A binder for this site has to cover a greasy surface, rich in methionine, leucine and phenylalanine, while accommodating the glutamates and arginines around it. Burying nonpolar side chains generally favors association, but burying a charged or polar group without a partner carries a cost. The target is a cyclic nucleotide-binding domain-containing protein from Adonisia turfae, and the starting design is a 74-residue minibinder that presents two helices to it.

Target sequence: METLNLFIHPADFVTVNAGDIIFEQDQVSETLYVLIEGEVVIQRDGENMVTLGPKTILGEMAILENRPHFASAIAKTICQLIPISQERFRFLVEQTPNFAFDMMAMMAERLHQMNIKAIEA

Starting binder sequence: DPLEELLKALKELFKKYDEYIERRFEYRKALKNGAPDEEIKKALKDYKKARKDFIKALASFEKEASEKFPEEFN

Co-folded model of the target and the binder:
């Protein structure tokens, strides 16, 4: 996420309130989001799957083209998000490979958090 | 070309993560709903495979990054 700060203008931030739906399950979108601040619940059919904190990505299905979201993303707290189109995502990686390395590090952190959440659930 | 390979590896990583959380959810749902033993056994097998594939995708990305971008990654 450190490399993101080099390329993102503060005016790109979007604020959502607790309870707001960021995206819905079974919907297709072309935008993914970086969660800068707050917590988001990933939910399928009314059941919580995982809670994601800051410095993570939401809606990665947008990168895979024409794929419906498996789950809804619902703000648990007030959140700050950066919406990123598929083209902008590609542009960020082109500006620096370190952006892609940050994404890999984020996915490794998700694996760790999923193991912890499995114990708690 | 090295950038395109890196983007491809990153997309594969996202795909494997999504498959992992989907199979985990379906396994937990089968348990919660008291699905037939054969259904639970298959869901567990699929979940374990998806987790393994996601771990492999992380390793593959790391390998691709270190080989194609050794100064930036290391």
């Amino acid at each position: 996420m450190e490399t993101l700060n080099l390329f993102i203008h503060p005016a790109d931030f979007v604020t959502v309130n607790a309870g707001d739906i960021i995206f819905e399950q079974d919907q297709v979108s072309e935008t993914l989001y970086v969660l800068i601040e707050g917590e988001v619940v990933i939910q399928r059919d009314g059941e919580n799957m995982v809670t994601l904190g800051p410095k993570t990505i939401l809606g990665e299905m947008a990168i895979l083209e024409n794929r419906p979201h498996f789950a809804s993303a619902i703000a648990k707290t007030i959140c700050q998000l950066i919406p990123i189109s598929q083209e902008r995502f590609r542009f960020l990686v082109e500006q620096t490979p370190n952006f892609a390395f940050d994404m890999m590090a984020m996915m490794a952190e998700r694996l760790h958090q999923m193991n912890i959440k499995a114990i708690e659930a | 070309d090295p950038l395109e390979e890196l983007l491809k590896a990153l997309k594969e990583l996202f795909k494997k993560y999504d498959e992992y959380i989907e199979r985990r959810f379906e396994y937990r749902k089968a348990l919660k709903n008291g699905a037939p033993d054969e259904e639970i056994k298959k869901a567990l097998k699929d979940y374990k495979k998806a987790r393994k594939d996601f771990i492999k995708a992380l390793a593959s990305f790391e390998k691709e990054a270190s080989e194609k971008f050794p100064e930036e990654f290391n």

Nothing here is measured in an experiment: both the structures and the effects on binding are computational predictions. Each trial mutates the best binder so far, the incumbent, and is compared with it.

## Trial 1: F54E

F54E ranks far worse than the starting design. On the binder's second helix, F54 rests against target M107 and L111, whereas the glutamate variant yields no reliable bound structure. A carboxylate facing these nonpolar side chains would probably give up its water with nothing in return.

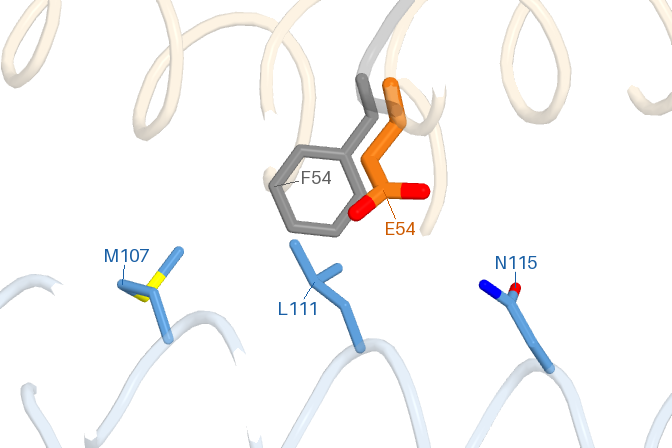
F54E beside target M107, L111 and N115, with the old side chain gray, the new one orange and target residues blue. Each close-up shows one of several predicted models, with close polar atoms joined by dashes; the text follows the consensus of the predictions, so the two can differ.

## Trial 2: F54Y

With F54Y, predicted affinity falls steeply. Tyrosine keeps the ring that meets target M107 and L111 and adds only a hydroxyl, yet the binder cannot be placed with confidence. Together with the glutamate result, this suggests a snug, nonpolar spot that tolerates polar groups poorly.

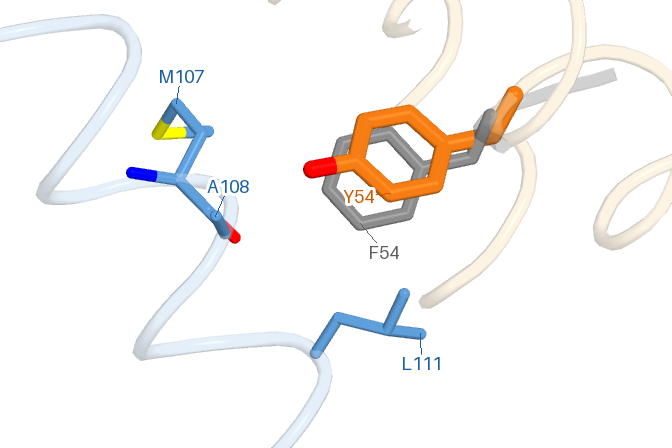
F54Y laid onto the earlier design's pose, near target M107, A108 and L111.

## Trial 3: Y17F+E22D+A65G

Y17F+E22D+A65G ranks far below the incumbent. Originally, binder Y17 touches target E60, M107 and R110, binder E22 meets target F70, and binder A65 meets target F101. The variant has no dependable pose. Every mutation removes atoms, and aspartate and glycine are poorer helix formers, but their separate effects are unknown.

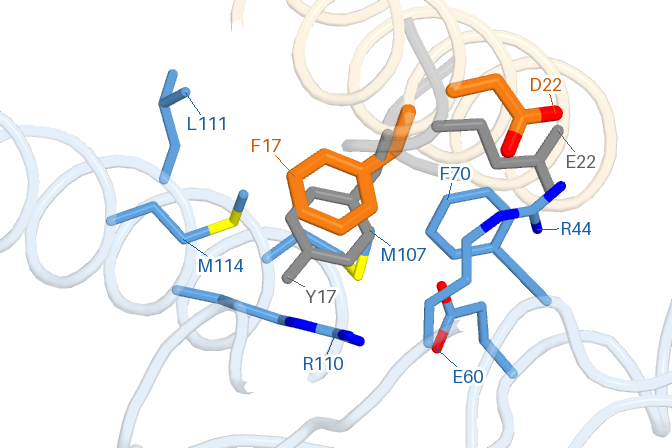
Y17F and E22D, with target residues including E60, F70, M107 and R110.

## Trial 4: F25W

F25W ranks better and becomes the incumbent. On the first helix, F25 lies against target R44, E47, M49 and F70. Tryptophan keeps all but E47, which now forms a salt bridge with binder K29, while binder I21 leaves target M49. The broader ring plausibly covers this mixed patch better, and the new ion pair may help.

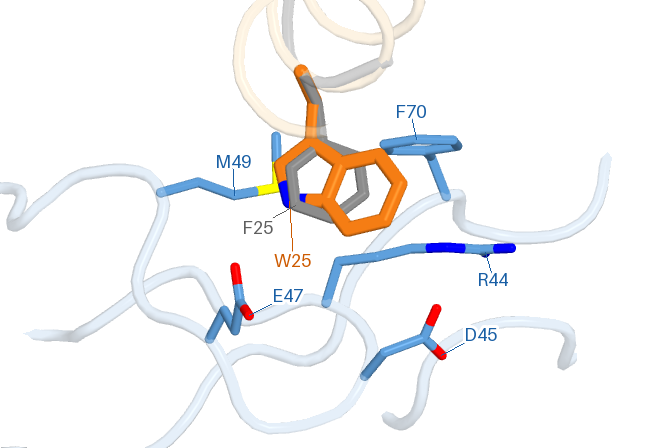
F25W among target R44, D45, E47, M49 and F70.

## Trial 5: K15Y

K15Y leaves predicted affinity essentially unchanged and is not kept. Binder K15 sits near the like charge of target R67. Tyrosine instead contacts target L64 and R67, and binder E19 gains a salt bridge to R67, while binder E72 loses target P97. These apparently favorable local changes bring no net benefit.

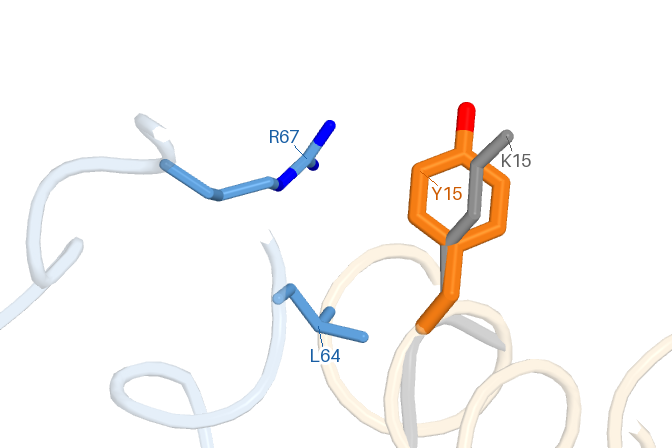
K15Y next to target L64 and R67.

## Trial 6: W25Q

Predicted affinity falls sharply with W25Q. The tryptophan covers target R44, M49 and F70; with glutamine, no trustworthy complex emerges. A flexible amide probably cannot replace a broad aromatic face against methionine and phenylalanine.

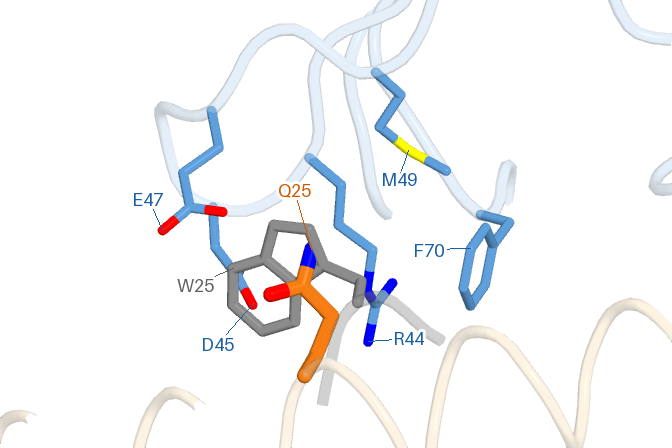
W25Q facing target R44, D45, E47, M49 and F70.

## Trial 7: Y17H

Y17H ranks worse. Binder Y17 contacts target E60, M107 and R110 and hydrogen-bonds to R110. Histidine still touches M107 and R110 but bonds to E60 instead. Binder L7, K11 and L58 also lose contacts with target F89, L64 and M107, respectively. The switch of hydrogen-bond partner, the looser packing or both may be responsible.

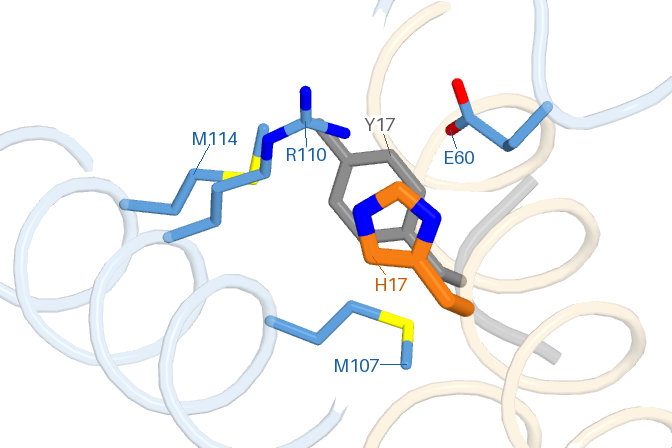
Y17H with target E60, M107, R110 and M114.

## Trial 8: K11R+R24L+F69V

For K11R+R24L+F69V, predicted affinity falls a long way. Binder R11 keeps target L64 and hydrogen-bonds to the backbone of target I63, and binder L24 adds target I119 to its M114 contact. However, valine at binder position 69 reaches only target P97, giving up F101, and binder L6 loses target P97, A100 and F101. Losses at that end may outweigh the gains, though no mutation is isolated.

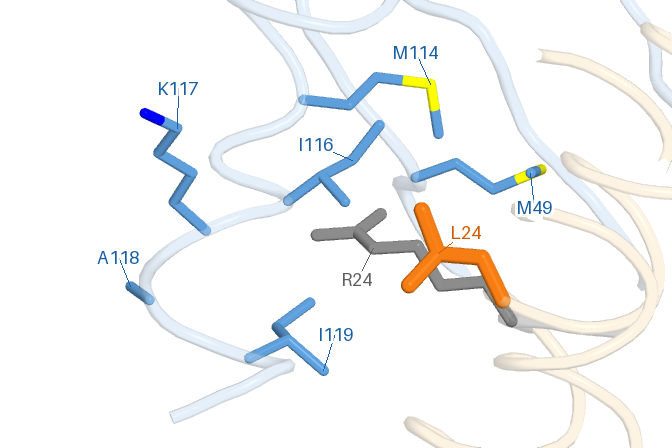
R24L near target residues including M114, A118 and I119.

## Trial 9: A65L

A65L ranks much worse. On the second helix, A65 touches target F101, and leucine extends this to A100 and M104. Meanwhile, binder L6 loses target P97 and F101, and binder L10 loses target A100. The larger side chain seems to gain its contacts by displacing the first helix.

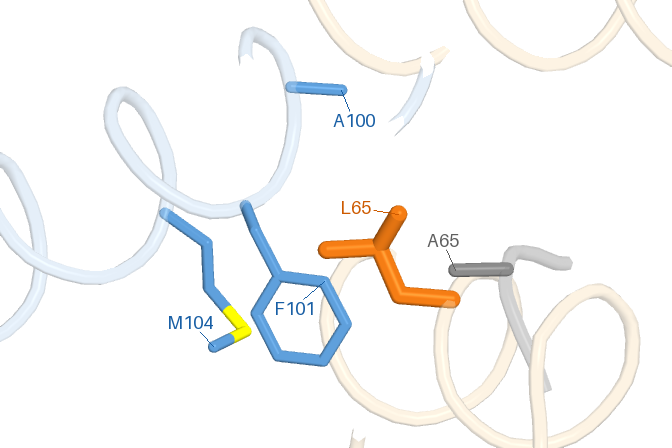
A65L against target A100, F101 and M104.

## Trial 10: A65Y

Predicted affinity falls with A65Y. Where alanine meets only target F101, tyrosine also touches P97 and N98 and hydrogen-bonds to N98, including its backbone. Yet binder L6 loses target F101, binder L13 loses target M107, and binder Y17 loses its bond to target R110. Bulk again appears to disturb other contacts, with the new hydrogen bonds perhaps softening the cost.

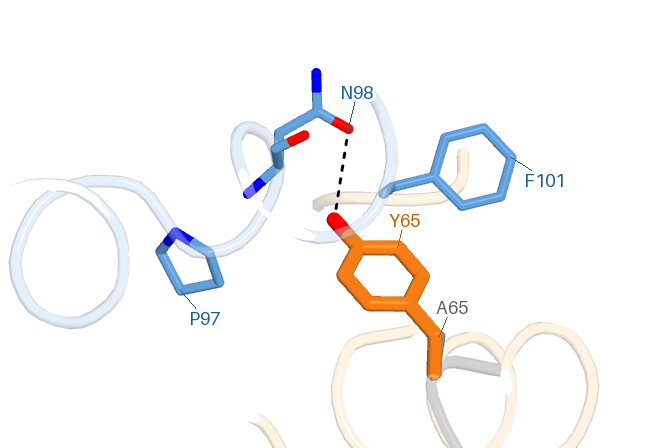
A65Y alongside target P97, N98 and F101.

## Trial 11: R51F

R51F ranks below the incumbent. On the second helix, R51 hydrogen-bonds to target N115, while phenylalanine finds no lasting partner. Binder R24 gains a backbone hydrogen bond to target M114, but binder Y20 leaves M114 and binder L58 leaves target M107 and A108. The ring likely sacrifices a useful polar contact without supplying any packing.

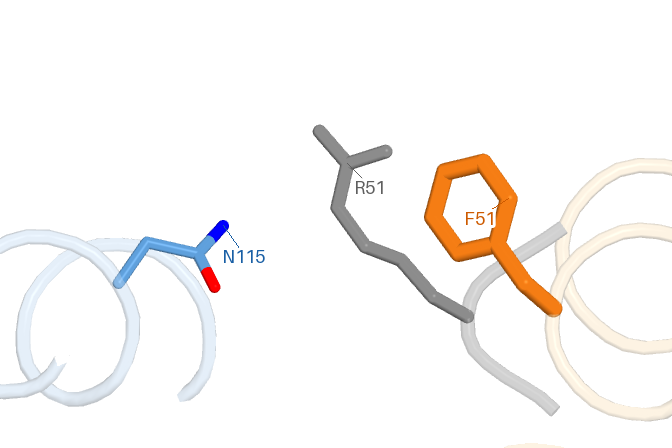
R51F and target N115.

## Trial 12: F14I+I55L+F61T

F14I+I55L+F61T lowers predicted affinity. Binder F14 nestles among target I57, E60, I63, F89, M103 and M107, whereas isoleucine reaches only E60, I63 and L64. Binder L55 preserves the contact with target L111. Threonine at binder position 61 keeps target M104 but loses A100 and F101. Removing both rings probably leaves the hydrophobic center underfilled, although the blame cannot be divided.

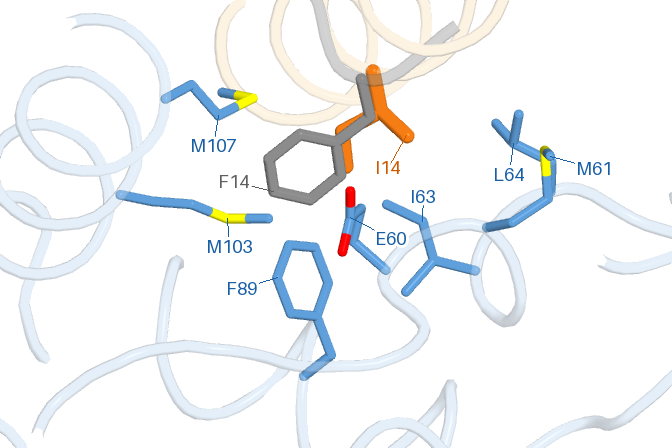
F14I amid target residues including E60, I63, L64, F89, M103 and M107.

## Trial 13: L10F+W25F+F73Y

L10F+W25F+F73Y ranks far worse. Binder position 10 trades target F89, A100 and M103 for M104 and M107, and binder Y73 only grazes target F101, where phenylalanine met both F101 and M104. Binder F25 restores the starting contacts, and binder E4 loses its salt bridge to target R90. Undoing F25W presumably costs something, and the disturbed hydrophobic packing may cost more.

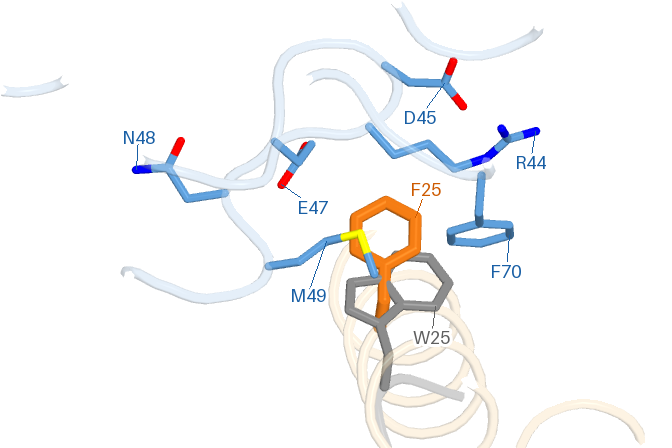
W25F with target residues including R44, E47, M49 and F70.

## Trial 14: Y17N+D53N+I55E

Predicted affinity rises with Y17N+D53N+I55E, which becomes the incumbent and retains W25. Binder N17 releases target E60 but keeps M107 and the hydrogen bond to R110. Binder position 53 has no persistent target contact before or after, and binder E55 gives up the isoleucine's contact with target L111.

Elsewhere, binder D18 gains a salt bridge with target R110, and binder R24 exchanges packing on target M114 for a hydrogen bond to N115. Binder F14 and Y20 lose target F89 and M114, respectively. The smaller residue at 17 may let D18 reach the arginine, but the improvement can be credited only to the set.

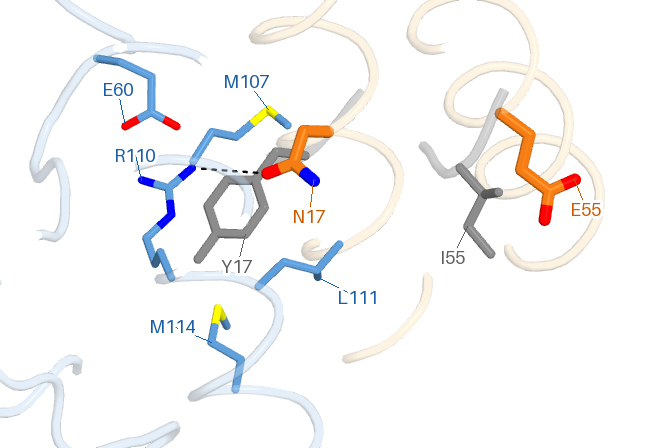
Y17N and I55E near target E60, M107, R110, L111 and M114.

## Trial 15: L10F+K15Y+I21Q

L10F+K15Y+I21Q ranks far behind the new incumbent. Binder F10 again abandons target F89, A100 and M103, this time for I63, M104 and M107. Binder Y15 meets target L64 and R67 but forfeits the lysine's current salt bridge to target E65. Binder Q21 leaves target M114 for F70 and a hydrogen bond to N115. The whole binder shifts, possibly because phenylalanine fits poorly at 10, though the other mutations may contribute.

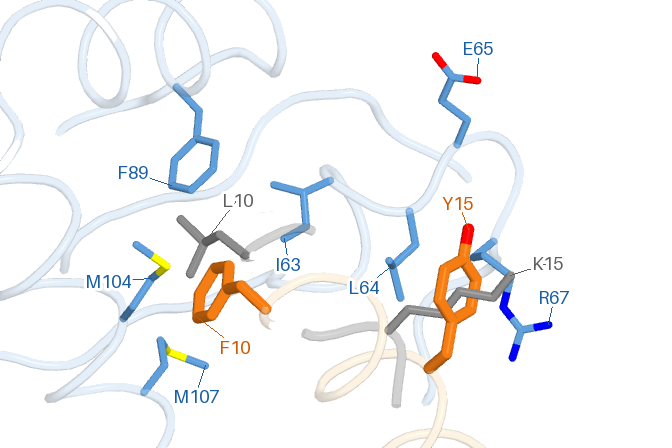
L10F and K15Y with target residues including I63, L64, E65, R67, M104 and M107.

## Trial 16: I21T

I21T makes predicted affinity fall heavily. Binder I21 leans on target M114, while threonine merely brushes target M49. Binder Y20 and R24 pick up M114, but binder D18 loses target E60 and its salt bridge to R110. The smaller, more polar side chain probably fails to hold this part of the helix in position.

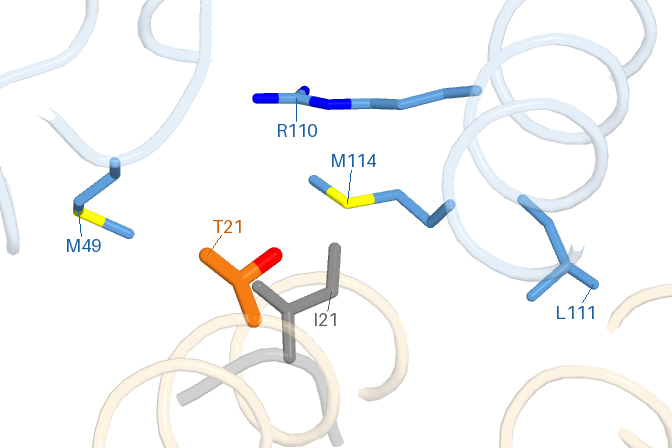
I21T near target M49, R110, L111 and M114.

## Trial 17: E22R

E22R ranks worse. Both glutamate and arginine at this binder position touch target F70, so the direct contact does not explain the result. Binder F14 exchanges target M103 for F89, and binder D18 moves away from target E60, hinting that the charge reversal reseats the first helix.

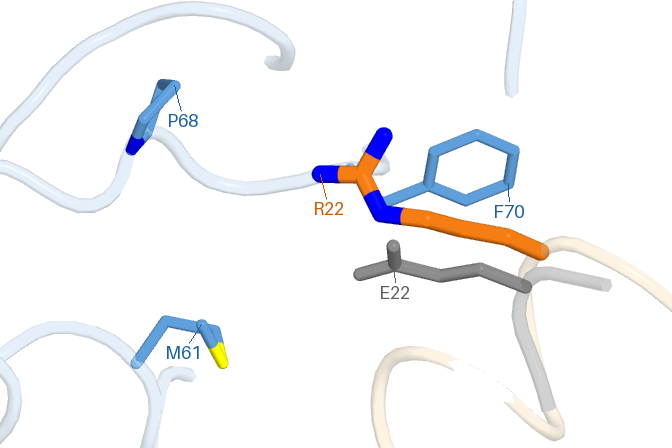
E22R beside target M61, P68 and F70.

## Trial 18: I21Q+E22R+L58F

Predicted affinity falls for I21Q+E22R+L58F. Binder Q21 and R22 keep the contacts with target M114 and F70. Binder F58 packs against target M104 and A108, where leucine only skims M104. However, binder N17 loses its hydrogen bond to target R110, and binder F14 again swaps target M103 for F89. Since E22R alone ranks worse, the effects of the other two mutations remain unclear.

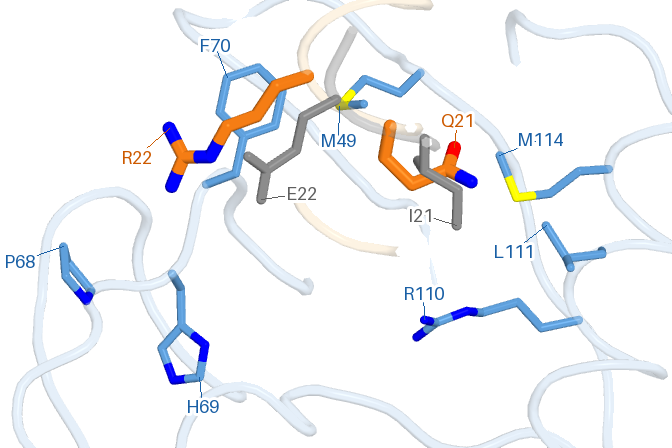
I21Q and E22R with target residues including M49, F70, R110 and M114.

## Trial 19: K29Q

K29Q ranks about level with the incumbent, which stays in place. Binder K29 now simply rests against target E47, and glutamine hydrogen-bonds to it. This peripheral position seems to accept either polar side chain, without needing a positive charge.

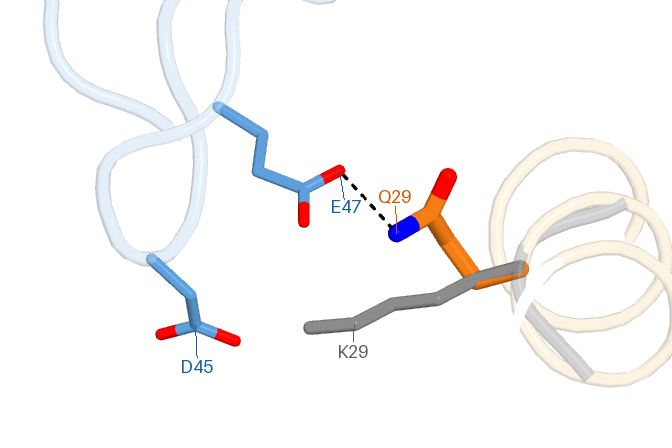
K29Q next to target D45 and E47.

## What this target wants from a binder

The best design overall comes from trial 14 and carries Y17N+F25W+D53N+I55E. It ranks far better than the start, and its interface is predicted with confidence.

Final binder sequence: DPLEELLKALKELFKKNDEYIERRWEYRKALKNGAPDEEIKKALKDYKKARKNFEKALASFEKEASEKFPEEFN

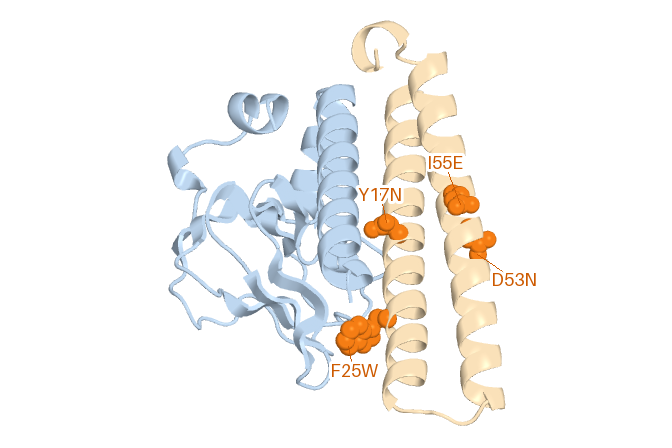
The whole final complex, with the target pale blue, the binder pale orange and side chains that differ from the start as orange spheres.

The predictions favor a well-fitted hydrophobic center. Binder L6, L10, L13, F14 and F61 cover the target surface from P97 to M107, with F69 and F73 also meeting target F101, although these positions are tested only in combinations or not at all. Single mutations give firmer support for binder F54 against target M107 and L111, isoleucine over threonine at 21 against target M114, a small alanine at 65 beside target F101, and tryptophan at 25 over target M49 and F70.

Around that center, the predictions favor polar side chains with partners: binder N17 and D18 at target R110, and binder R24 at target N115, an arrangement that arises from mutations made together. Glutamate is preferred to arginine at binder position 22, and arginine to phenylalanine at 51. Positions 15 and 29 each tolerate the one substitution tried alone.

The changes to avoid are polar groups at 54, glutamine at 25, threonine at 21, histidine in place of tyrosine at 17 and bulk at 65, and probably also phenylalanine at 10 or loss of the central rings. Extra contacts at a mutated position often come with lost contacts elsewhere, so the predictions favor side chains that fit while leaving the rest of the interface seated.